# Sequence changes in a minibinder against a DUF985 domain-containing protein

The target is a DUF985 domain-containing protein from the Terrabacteria group.

Target sequence: MTRPTPDDLRRLWNLTRMPTETVDFLQTYIDPKQGPDGKPLCTATVALLDVDACSEMHALPTDEIWHFYLGDPIELLLLYPDGRDELVILGQDVLAGERVQTVVPAGTIMGARLRPGGDFGVYGNTMAPGFAISDFEPLDLADALRRWPHRRDLIVAMVPQGEE

Starting binder sequence: HRLTRKEIKEELEELEAEFDDFVKEPDDDPKAQLMIIIVKTNIKQLKKMLDKRPVKLLRKVLEFVQKLFKDLVERREERKRKQ

Backbone model:
């Protein structure tokens, strides 16, 4: 059985371009129950990263669980509100320190790309309370480069094209 | 070709009206029930964004919601053809 291509997965799962990022994804669950702010109690997605895509740097006001599902490793950059940073490698090689799951705490600036050299990676996100596009907080690029200058190359690789 | 904020609002109102008519027909299919919740939620979110977010983003979100609803309509039509 041959390994699927990104286009195979786009067709198989009827993936749609995320309006806030350059990833293709599928919403697999939205809880019909809502909290007092009108957000779903829980949401889940499956997303595809290829060589041309990234999860563009942003923050959300709720915790986000990242699940690695298949493909090549993914670099997830976390810039914490307290000034720490972390580069998480999502993947299946757990003996090499790759993680199959990690939690991004609320307020953390995060971005992701396929680790260079790979063809594609598939991950999912689970959020409770659920994701709302209206909560999307884009990166303040100048502030991020000032606070984490040693992460400059990764930060720049994970910002929207055509924007400062 | 490029929709203004006013035109986006008008298209969203039309989409919501079509969606409201669509859901008047009961649907026992669990996957369709989930897709209905997905479309409804995203319409609500775009409405919250209309006066607050850049027009470039609003165009992308409108197109996204239109595709979600189109997929839902096509699923119902396909199921009816198989019955």
């Amino acid at each position: 059985m041959t390994r699927p291509t990104p286009d195979d997965l786009r067709r198989l799962w009827n993936l749609t371009r995320m309006p806030t990022e350059t990833v293709d994804f599928l919403q697999t669950y939205i809880d019909p129950k809502q909290g007092p702010d009108g957000k779903p109690l829980c949401t889940a997605t499956v997303a595809l990263l290829d060589v041309d895509a990234c999860s563009e740097m942003h923050a959300l006001p709720t915790d986000e669980i990242w699940h690695f599902y298949l493909g090549d490793p993914i670099e997830l950059l976390l810039l914490y509100p307290d000034g720490r940073d972390e580069l998480v490698i999502l993947g299946q090689d757990v003996l090499a320190g790759e993680r199959v799951q990690t939690v991004v705490p609320a307020g953390t600036i995060m971005g992701a790309r396929l680790r260079p050299g790979g063809d594609f990676g598939v991950y999912g996100n689970t959020m409770a309370p659920g994701f709302a596009i209206s909560d999307f907080e884009p990166l303040d690029l100048a502030d991020a480069l000032r606070r984490w200058p040693h992460r400059r190359d990764l930060i720049v690789a994970m910002v929207p094209q055509g924007e400062e | 070709h490029r929709l203004t904020r006013k035109e986006i609002k008008e298209e969203l109102e039309e989409l919501e009206a079509e969606f409201d008519d669509f859901v008047k027909e009961p649907d026992d299919d669990p996957k369709a029930q989930l897709m209905i919740i997905i479309v409804k939620t995203n319409i609500k979110q775009l409405k919250k964004m209309l006066d607050k977010r850049p027009v470039k983003l609003l165009r992308k979100v409108l197109e996204f919601v239109q595709k979600l609803f189109k997929d839902l309509v096509e699923r119902r039509e396909e199921r009816k053809r198989k019955q």

All structures here, and the effect of each sequence change, come from computational prediction rather than measurement.

## Valine in place of Leu15

The first mutant has valine in place of Leu15, in the binder's first helix, and its predicted affinity is essentially unchanged. Neither side chain makes steady contact with the target, so shortening this one alters nothing evident at the interface. The starting design remains the reference, the best design so far, on which each mutant is built and against which it is compared.

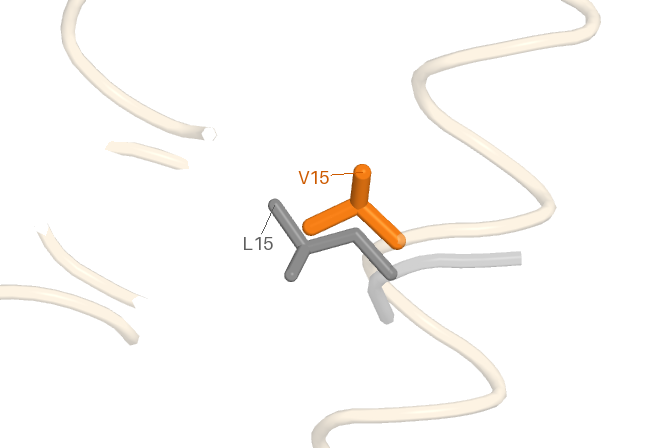
Valine in place of binder Leu15, with the old side chain gray and the new one orange; target residues, blue in the close-ups, are too distant to appear here. These views use one predicted model apiece and draw its polar contacts as dashes; the description keeps to bonds found in a majority of the models.

## Lysine in place of Gln66

Lysine in place of Gln66, in the binder's third helix, makes no appreciable difference to predicted binding. The mutation adds a positive charge, but neither residue has a steady partner on the target. Gln66 is retained.

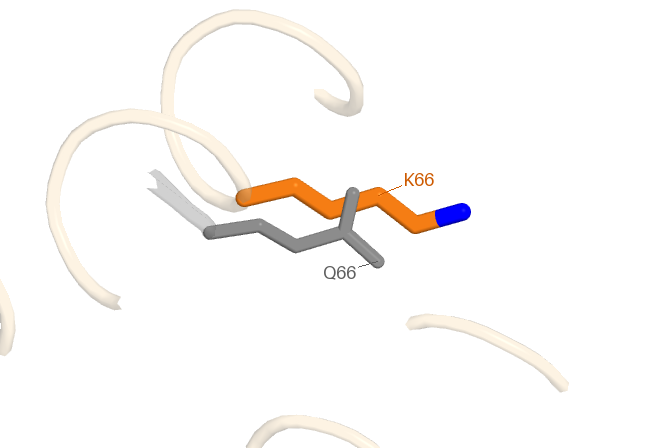
Lysine in place of binder Gln66, with no target residue near enough to draw.

## Methionine in place of Gln45 and lysine in place of Leu57

This mutant combines methionine in place of Gln45, in the binder's second helix, with lysine in place of Leu57, in the third. Predicted affinity falls sharply. In the reference, Gln45 rests against target Ala132, while Leu57 only grazes target Pro19 and Thr20. The mutant cannot be placed on the target with confidence, so its contacts are unknown. One mutation removes a polar amide and the other adds a charge, but this comparison cannot separate them. Both are discarded.

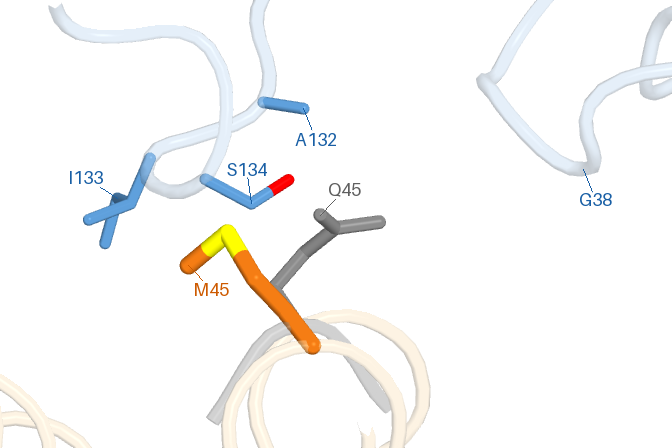
Methionine in place of binder Gln45, overlaid on the reference pose beside target Gly38, Ala132, Ile133 and Ser134.

## Tyrosine in place of Arg75

Tyrosine in place of Arg75, in the binder's third helix, is predicted to strengthen binding. Neither residue touches the target steadily, so the contacts do not explain the gain. The mutant becomes the reference, and Tyr75 is carried forward.

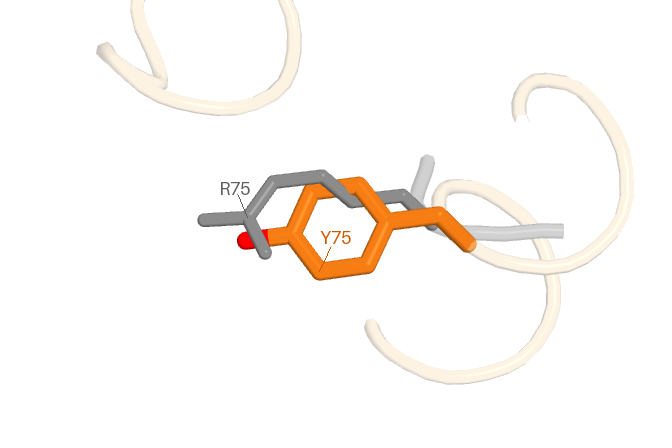
Tyrosine in place of binder Arg75, with no target residue within drawing distance.

## Tryptophan in place of Thr41

With tryptophan in place of Thr41, in the binder's second helix, predicted affinity rises. In the reference, threonine packs against target Ile30. Tryptophan keeps that contact, reaches target Lys39, Pro40 and Ala132, and hydrogen-bonds to the backbone of target Phe131. The indole probably suits this site because it offers both a broad nonpolar face and a hydrogen-bond donor.

Other contacts appear as well: binder Leu34 meets target Tyr29, binder Gln45 bonds to the backbone of target Ser134, and binder Lys48 leans against that same serine. Trp41 joins the reference.

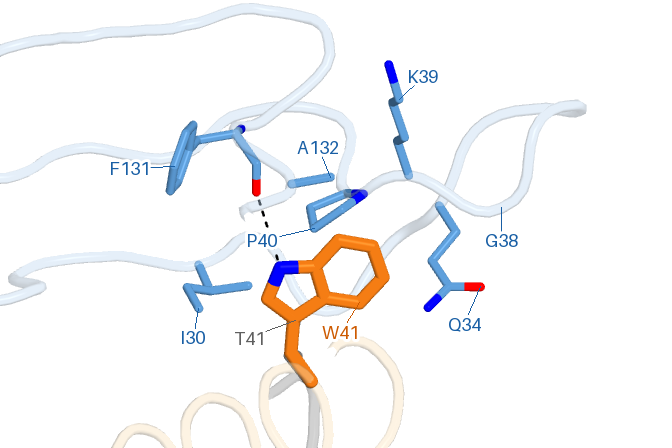
Tryptophan in place of binder Thr41, among target Ile30, Gln34, Gly38, Lys39, Pro40, Phe131 and Ala132.

## Glycine in place of Lys60

Glycine in place of Lys60, in the binder's third helix, is computed to be unfavorable. Lysine lies against target Pro19, presumably through the hydrocarbon part of its side chain, whereas glycine hardly reaches it. The lost packing and glycine's poor helix-forming tendency could both contribute. Lys60 stays.

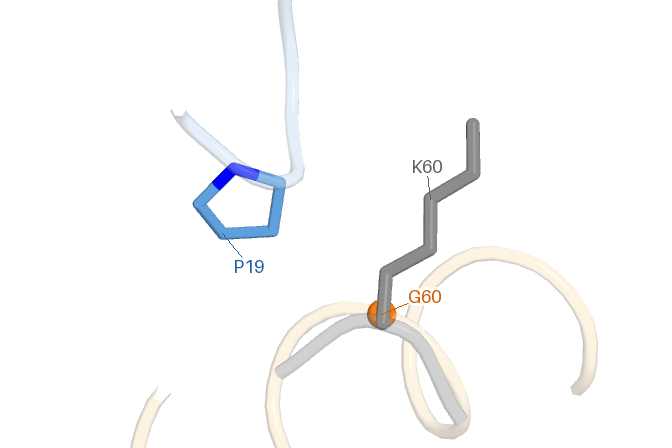
Glycine in place of binder Lys60, next to target Pro19.

## Valine in place of Leu15, with Trp41 and Tyr75 present

Valine in place of Leu15 recurs on the current reference, and the two come out level in the prediction. This position in the binder's first helix still has no steady target contact with either residue. Leucine is kept.

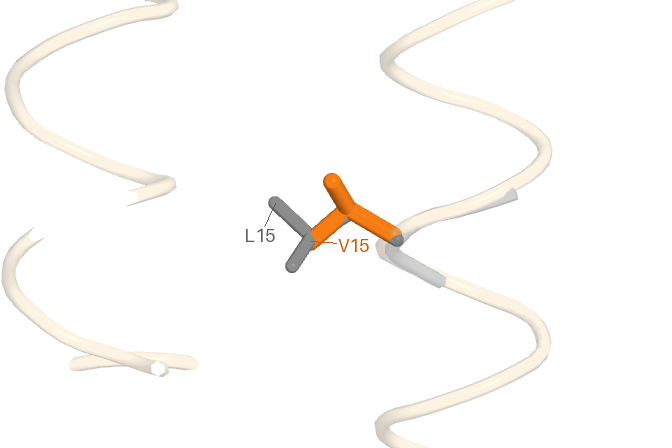
Valine in place of binder Leu15, with no target residue close enough to show.

## Threonine in place of Phe64

Threonine in place of Phe64, in the binder's third helix, brings a predicted loss. The phenyl ring covers target Thr16, Pro19 and Phe25, while the smaller, more polar threonine merely brushes target Arg17 and Pro19. Binder Lys44 gains a hydrogen bond to the backbone of target Gly38, but this apparently does not make up for the missing ring. The reference is unchanged.

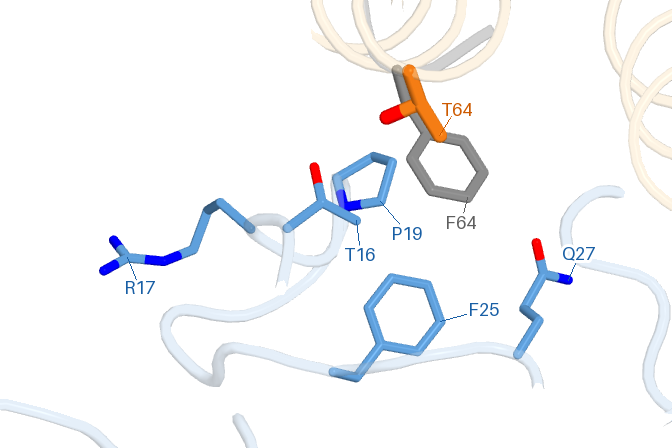
Threonine in place of binder Phe64, with target Thr16, Arg17, Pro19, Phe25 and Gln27.

## Methionine in place of Gln45

On its own, methionine in place of Gln45 is predicted to weaken binding greatly. From the binder's second helix, glutamine packs against target Ala132 and Ile133 and hydrogen-bonds to the backbone of Ile133 and Ser134, as well as to the serine side chain. Methionine preserves the packing but makes none of these bonds. Binder Leu34 also loses contact with target Tyr29, and binder Met49 with target Ile133.

The position seems to need a polar tip, which may also account for some of the earlier double mutant's predicted loss. Gln45 is retained.

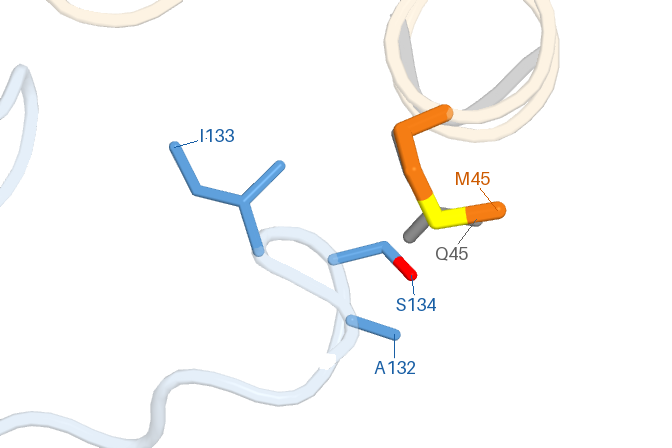
Methionine in place of binder Gln45, beside target Ala132, Ile133 and Ser134.

## Isoleucine in place of Phe64 and serine in place of Asp71

A mutant with isoleucine in place of Phe64 and serine in place of Asp71, both in the binder's third helix, comes out far behind in the prediction. In the reference, Phe64 covers target Thr16, Pro19 and Phe25, and Asp71 hydrogen-bonds to target Asn14. No reliable arrangement emerges for the mutant. Isoleucine lacks the flat ring and serine is shorter than aspartate, so either or both could be responsible. Neither is adopted.

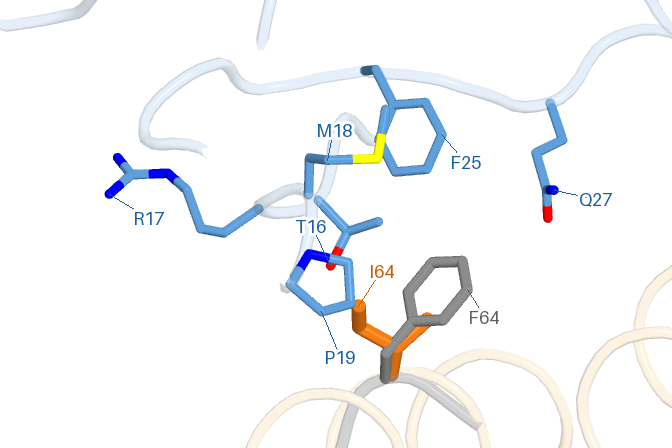
Isoleucine in place of binder Phe64, overlaid on the reference pose near target Thr16, Arg17, Met18, Pro19, Phe25 and Gln27.

## Glutamate in place of Phe64

Predicted affinity falls steeply with glutamate in place of the binder's Phe64. The ring's packing against target Thr16, Pro19 and Phe25 gives way to a complex too uncertain to interpret. A carboxylate would be costly to bury against this largely nonpolar patch. Taken together, the threonine, isoleucine and glutamate mutants suggest that the site favors a large aromatic side chain, and Phe64 remains.

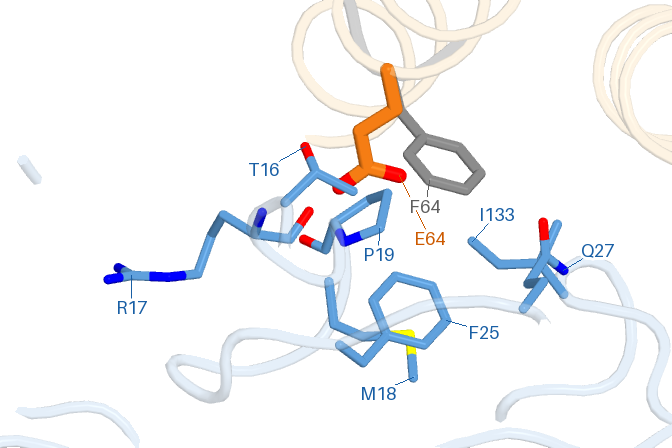
Glutamate in place of binder Phe64, superposed on the reference pose with target Thr16, Arg17, Met18, Pro19, Phe25, Gln27 and Ile133.

## Arginine in place of Ile37 and lysine in place of Arg53

Arginine in place of Ile37, in the binder's second helix, together with lysine in place of Arg53, in the following loop, leaves predicted binding about where it was. Isoleucine packs against target Ile30 and Pro32; the new arginine keeps the proline contact and hydrogen-bonds to the Ile30 backbone.

Meanwhile, Arg53's bonds to the backbone of target Ser134 and Phe136 dwindle to a faint touch with lysine, and binder Lys48 loses its contact with Ser134. A gain at one site may offset a loss at the other, or both effects may be small. The reference stands.

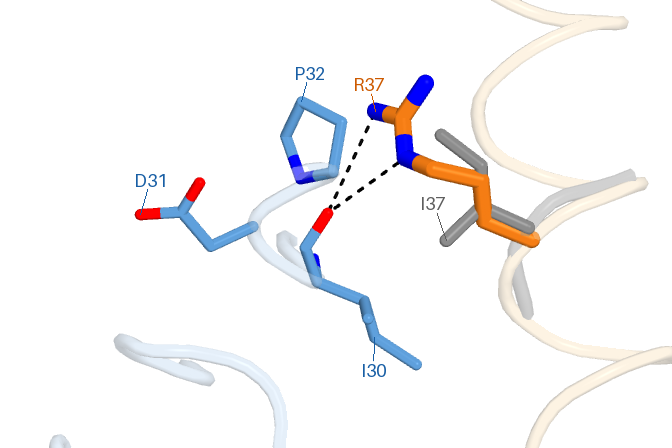
Arginine in place of binder Ile37, alongside target Ile30, Asp31 and Pro32.

## Methionine in place of Trp41

Methionine in place of Trp41, in the binder's second helix, produces a large predicted loss. Like the original threonine, it packs only against target Ile30, giving up target Lys39, Pro40 and Ala132 and the bond to the Phe131 backbone. Binder Val61 gains contact with target Ile133, but binder Ile37 parts from target Pro32, Gln45 loses its bond to the target's Ser134 backbone, and Lys48 leaves that serine.

Hydrophobicity alone appears insufficient here, and the indole may also help seat the surrounding helix. Trp41 is kept.

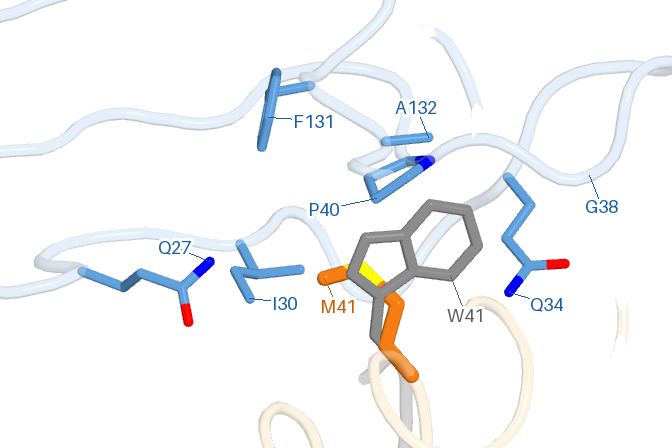
Methionine in place of binder Trp41, among target Gln27, Ile30, Gln34, Gly38, Pro40, Phe131 and Ala132.

## Arginine in place of Ile37 and alanine in place of Ile38

The pairing of arginine in place of Ile37 with alanine in place of Ile38, both in the binder's second helix, is computed to be favorable. Arginine retains isoleucine's packing against target Ile30 and Pro32 and adds a hydrogen bond to the Ile30 backbone. Alanine scarcely touches target Gln27 and Ile30, against which Ile38 rested. Binder Leu34 gains contacts with target Thr28 and Ile30, while binder Trp41 loses its contact with Ile30.

The smaller residue may let the helix settle differently against this target strand, but neither mutation is tested alone, so the credit belongs to the pair. Both enter the reference.

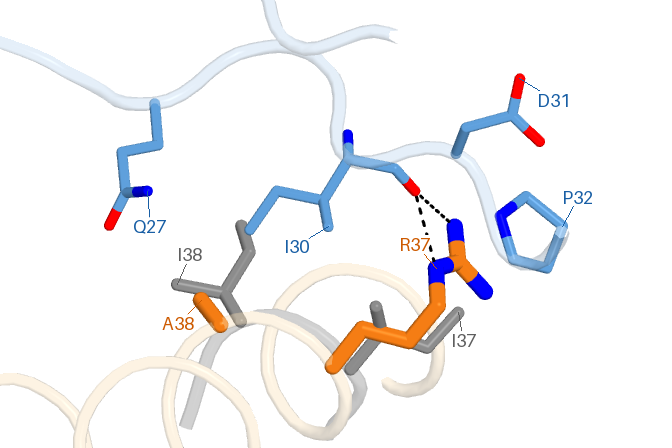
Arginine in place of binder Ile37 and alanine in place of binder Ile38, with target Gln27, Ile30, Asp31 and Pro32.

## Glutamate in place of Gln45 and methionine in place of Leu57

Glutamate in place of Gln45, in the binder's second helix, combined with methionine in place of Leu57, in the third, is neutral in the prediction. Glutamate reproduces glutamine's packing against target Ala132 and Ile133 and its bonds to the Ser134 backbone and side chain, and adds a bond to the Ile133 backbone. Binder position 57 stays peripheral, trading slight contact with target Pro19 and Thr20 for slight contact with Phe136 and Pro138.

The result fits a need for hydrogen-bond acceptors at position 45, which glutamine and glutamate both supply. Neither mutation is carried forward.

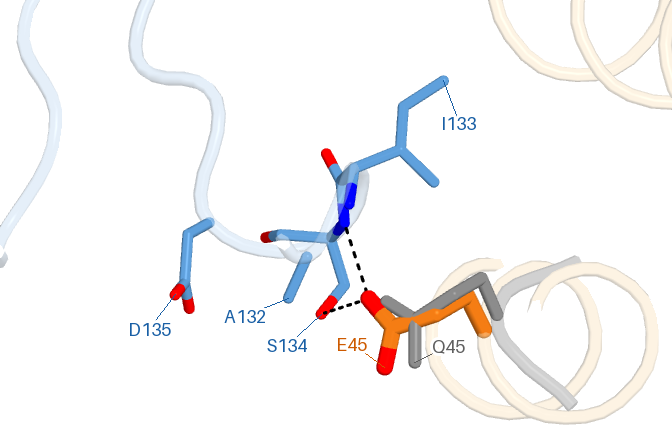
Glutamate in place of binder Gln45, beside target Ala132, Ile133, Ser134 and Asp135.

## Valine in place of Lys60

Valine in place of Lys60, in the binder's third helix, is predicted to weaken binding severely. Lysine rests on target Pro19, whereas the mutant has no dependable placement on the target. Like glycine, valine lacks lysine's reach and charge and is less suited to a helix, though the contacts do not explain why it fares worse than glycine. Lys60 is retained.

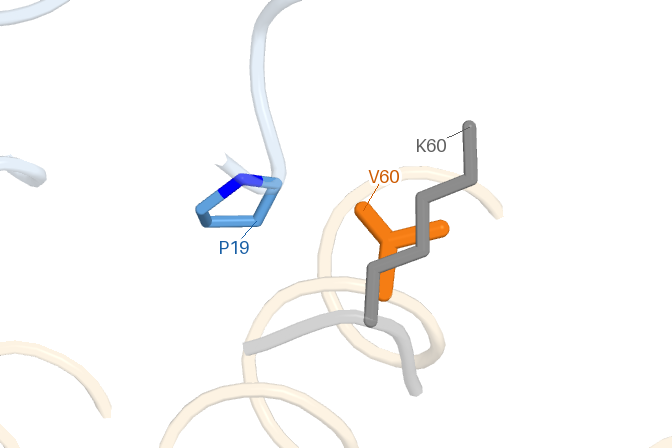
Valine in place of binder Lys60, near target Pro19.

## The resulting design and the target's preferences

The best design overall carries arginine in place of Ile37, alanine in place of Ile38, tryptophan in place of Thr41 and tyrosine in place of Arg75. Its interface is confidently modelled, and its predicted affinity is far above that of the starting design.

Final binder sequence: HRLTRKEIKEELEELEAEFDDFVKEPDDDPKAQLMIRAVKWNIKQLKKMLDKRPVKLLRKVLEFVQKLFKDLVEYREERKRKQ

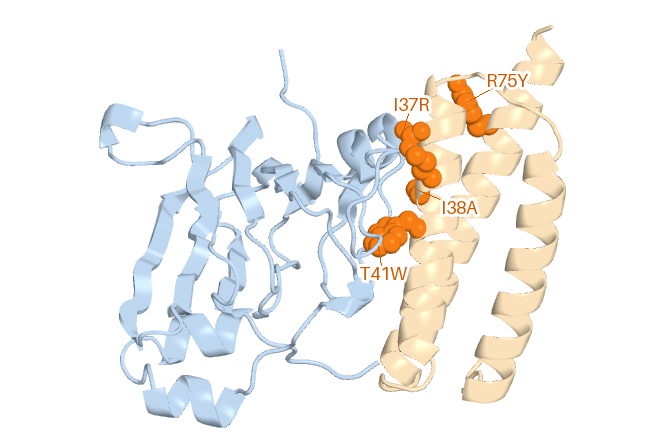
The final complex, with the target pale blue, the binder pale orange and the side chains that differ from the start as orange spheres.

Along the binder's second helix, the predictions favor tryptophan at position 41, spanning target Gly38 to Pro40 and Ala132 while bonding to the Phe131 backbone. Position 45 calls for a polar side chain that can bond to target Ser134, either glutamine or, apparently, glutamate. Arg37 and Ala38 are favored as a pair beside target Ile30, with binder Leu34 covering target Thr28 to Ile30. Binder Lys48 and Met49 pack around target Ser134, and the loop residue Arg53 bonds to the nearby target backbone, although their individual contributions are untested.

Along the third helix, the predictions favor an aromatic ring at position 64, against target Thr16, Pro19 and Phe25, and a long side chain such as lysine at position 60, which shares Pro19 with binder Val61. Binder Lys67 and Asp71 add hydrogen bonds to target Thr16 and Asn14, respectively. Tyr75 is favored without an evident contact, while the mutations tried at binder positions 15 and 66 matter little.

The predictions argue against methionine at binder position 41 or 45, glycine or valine at 60, and small polar or acidic residues at 64.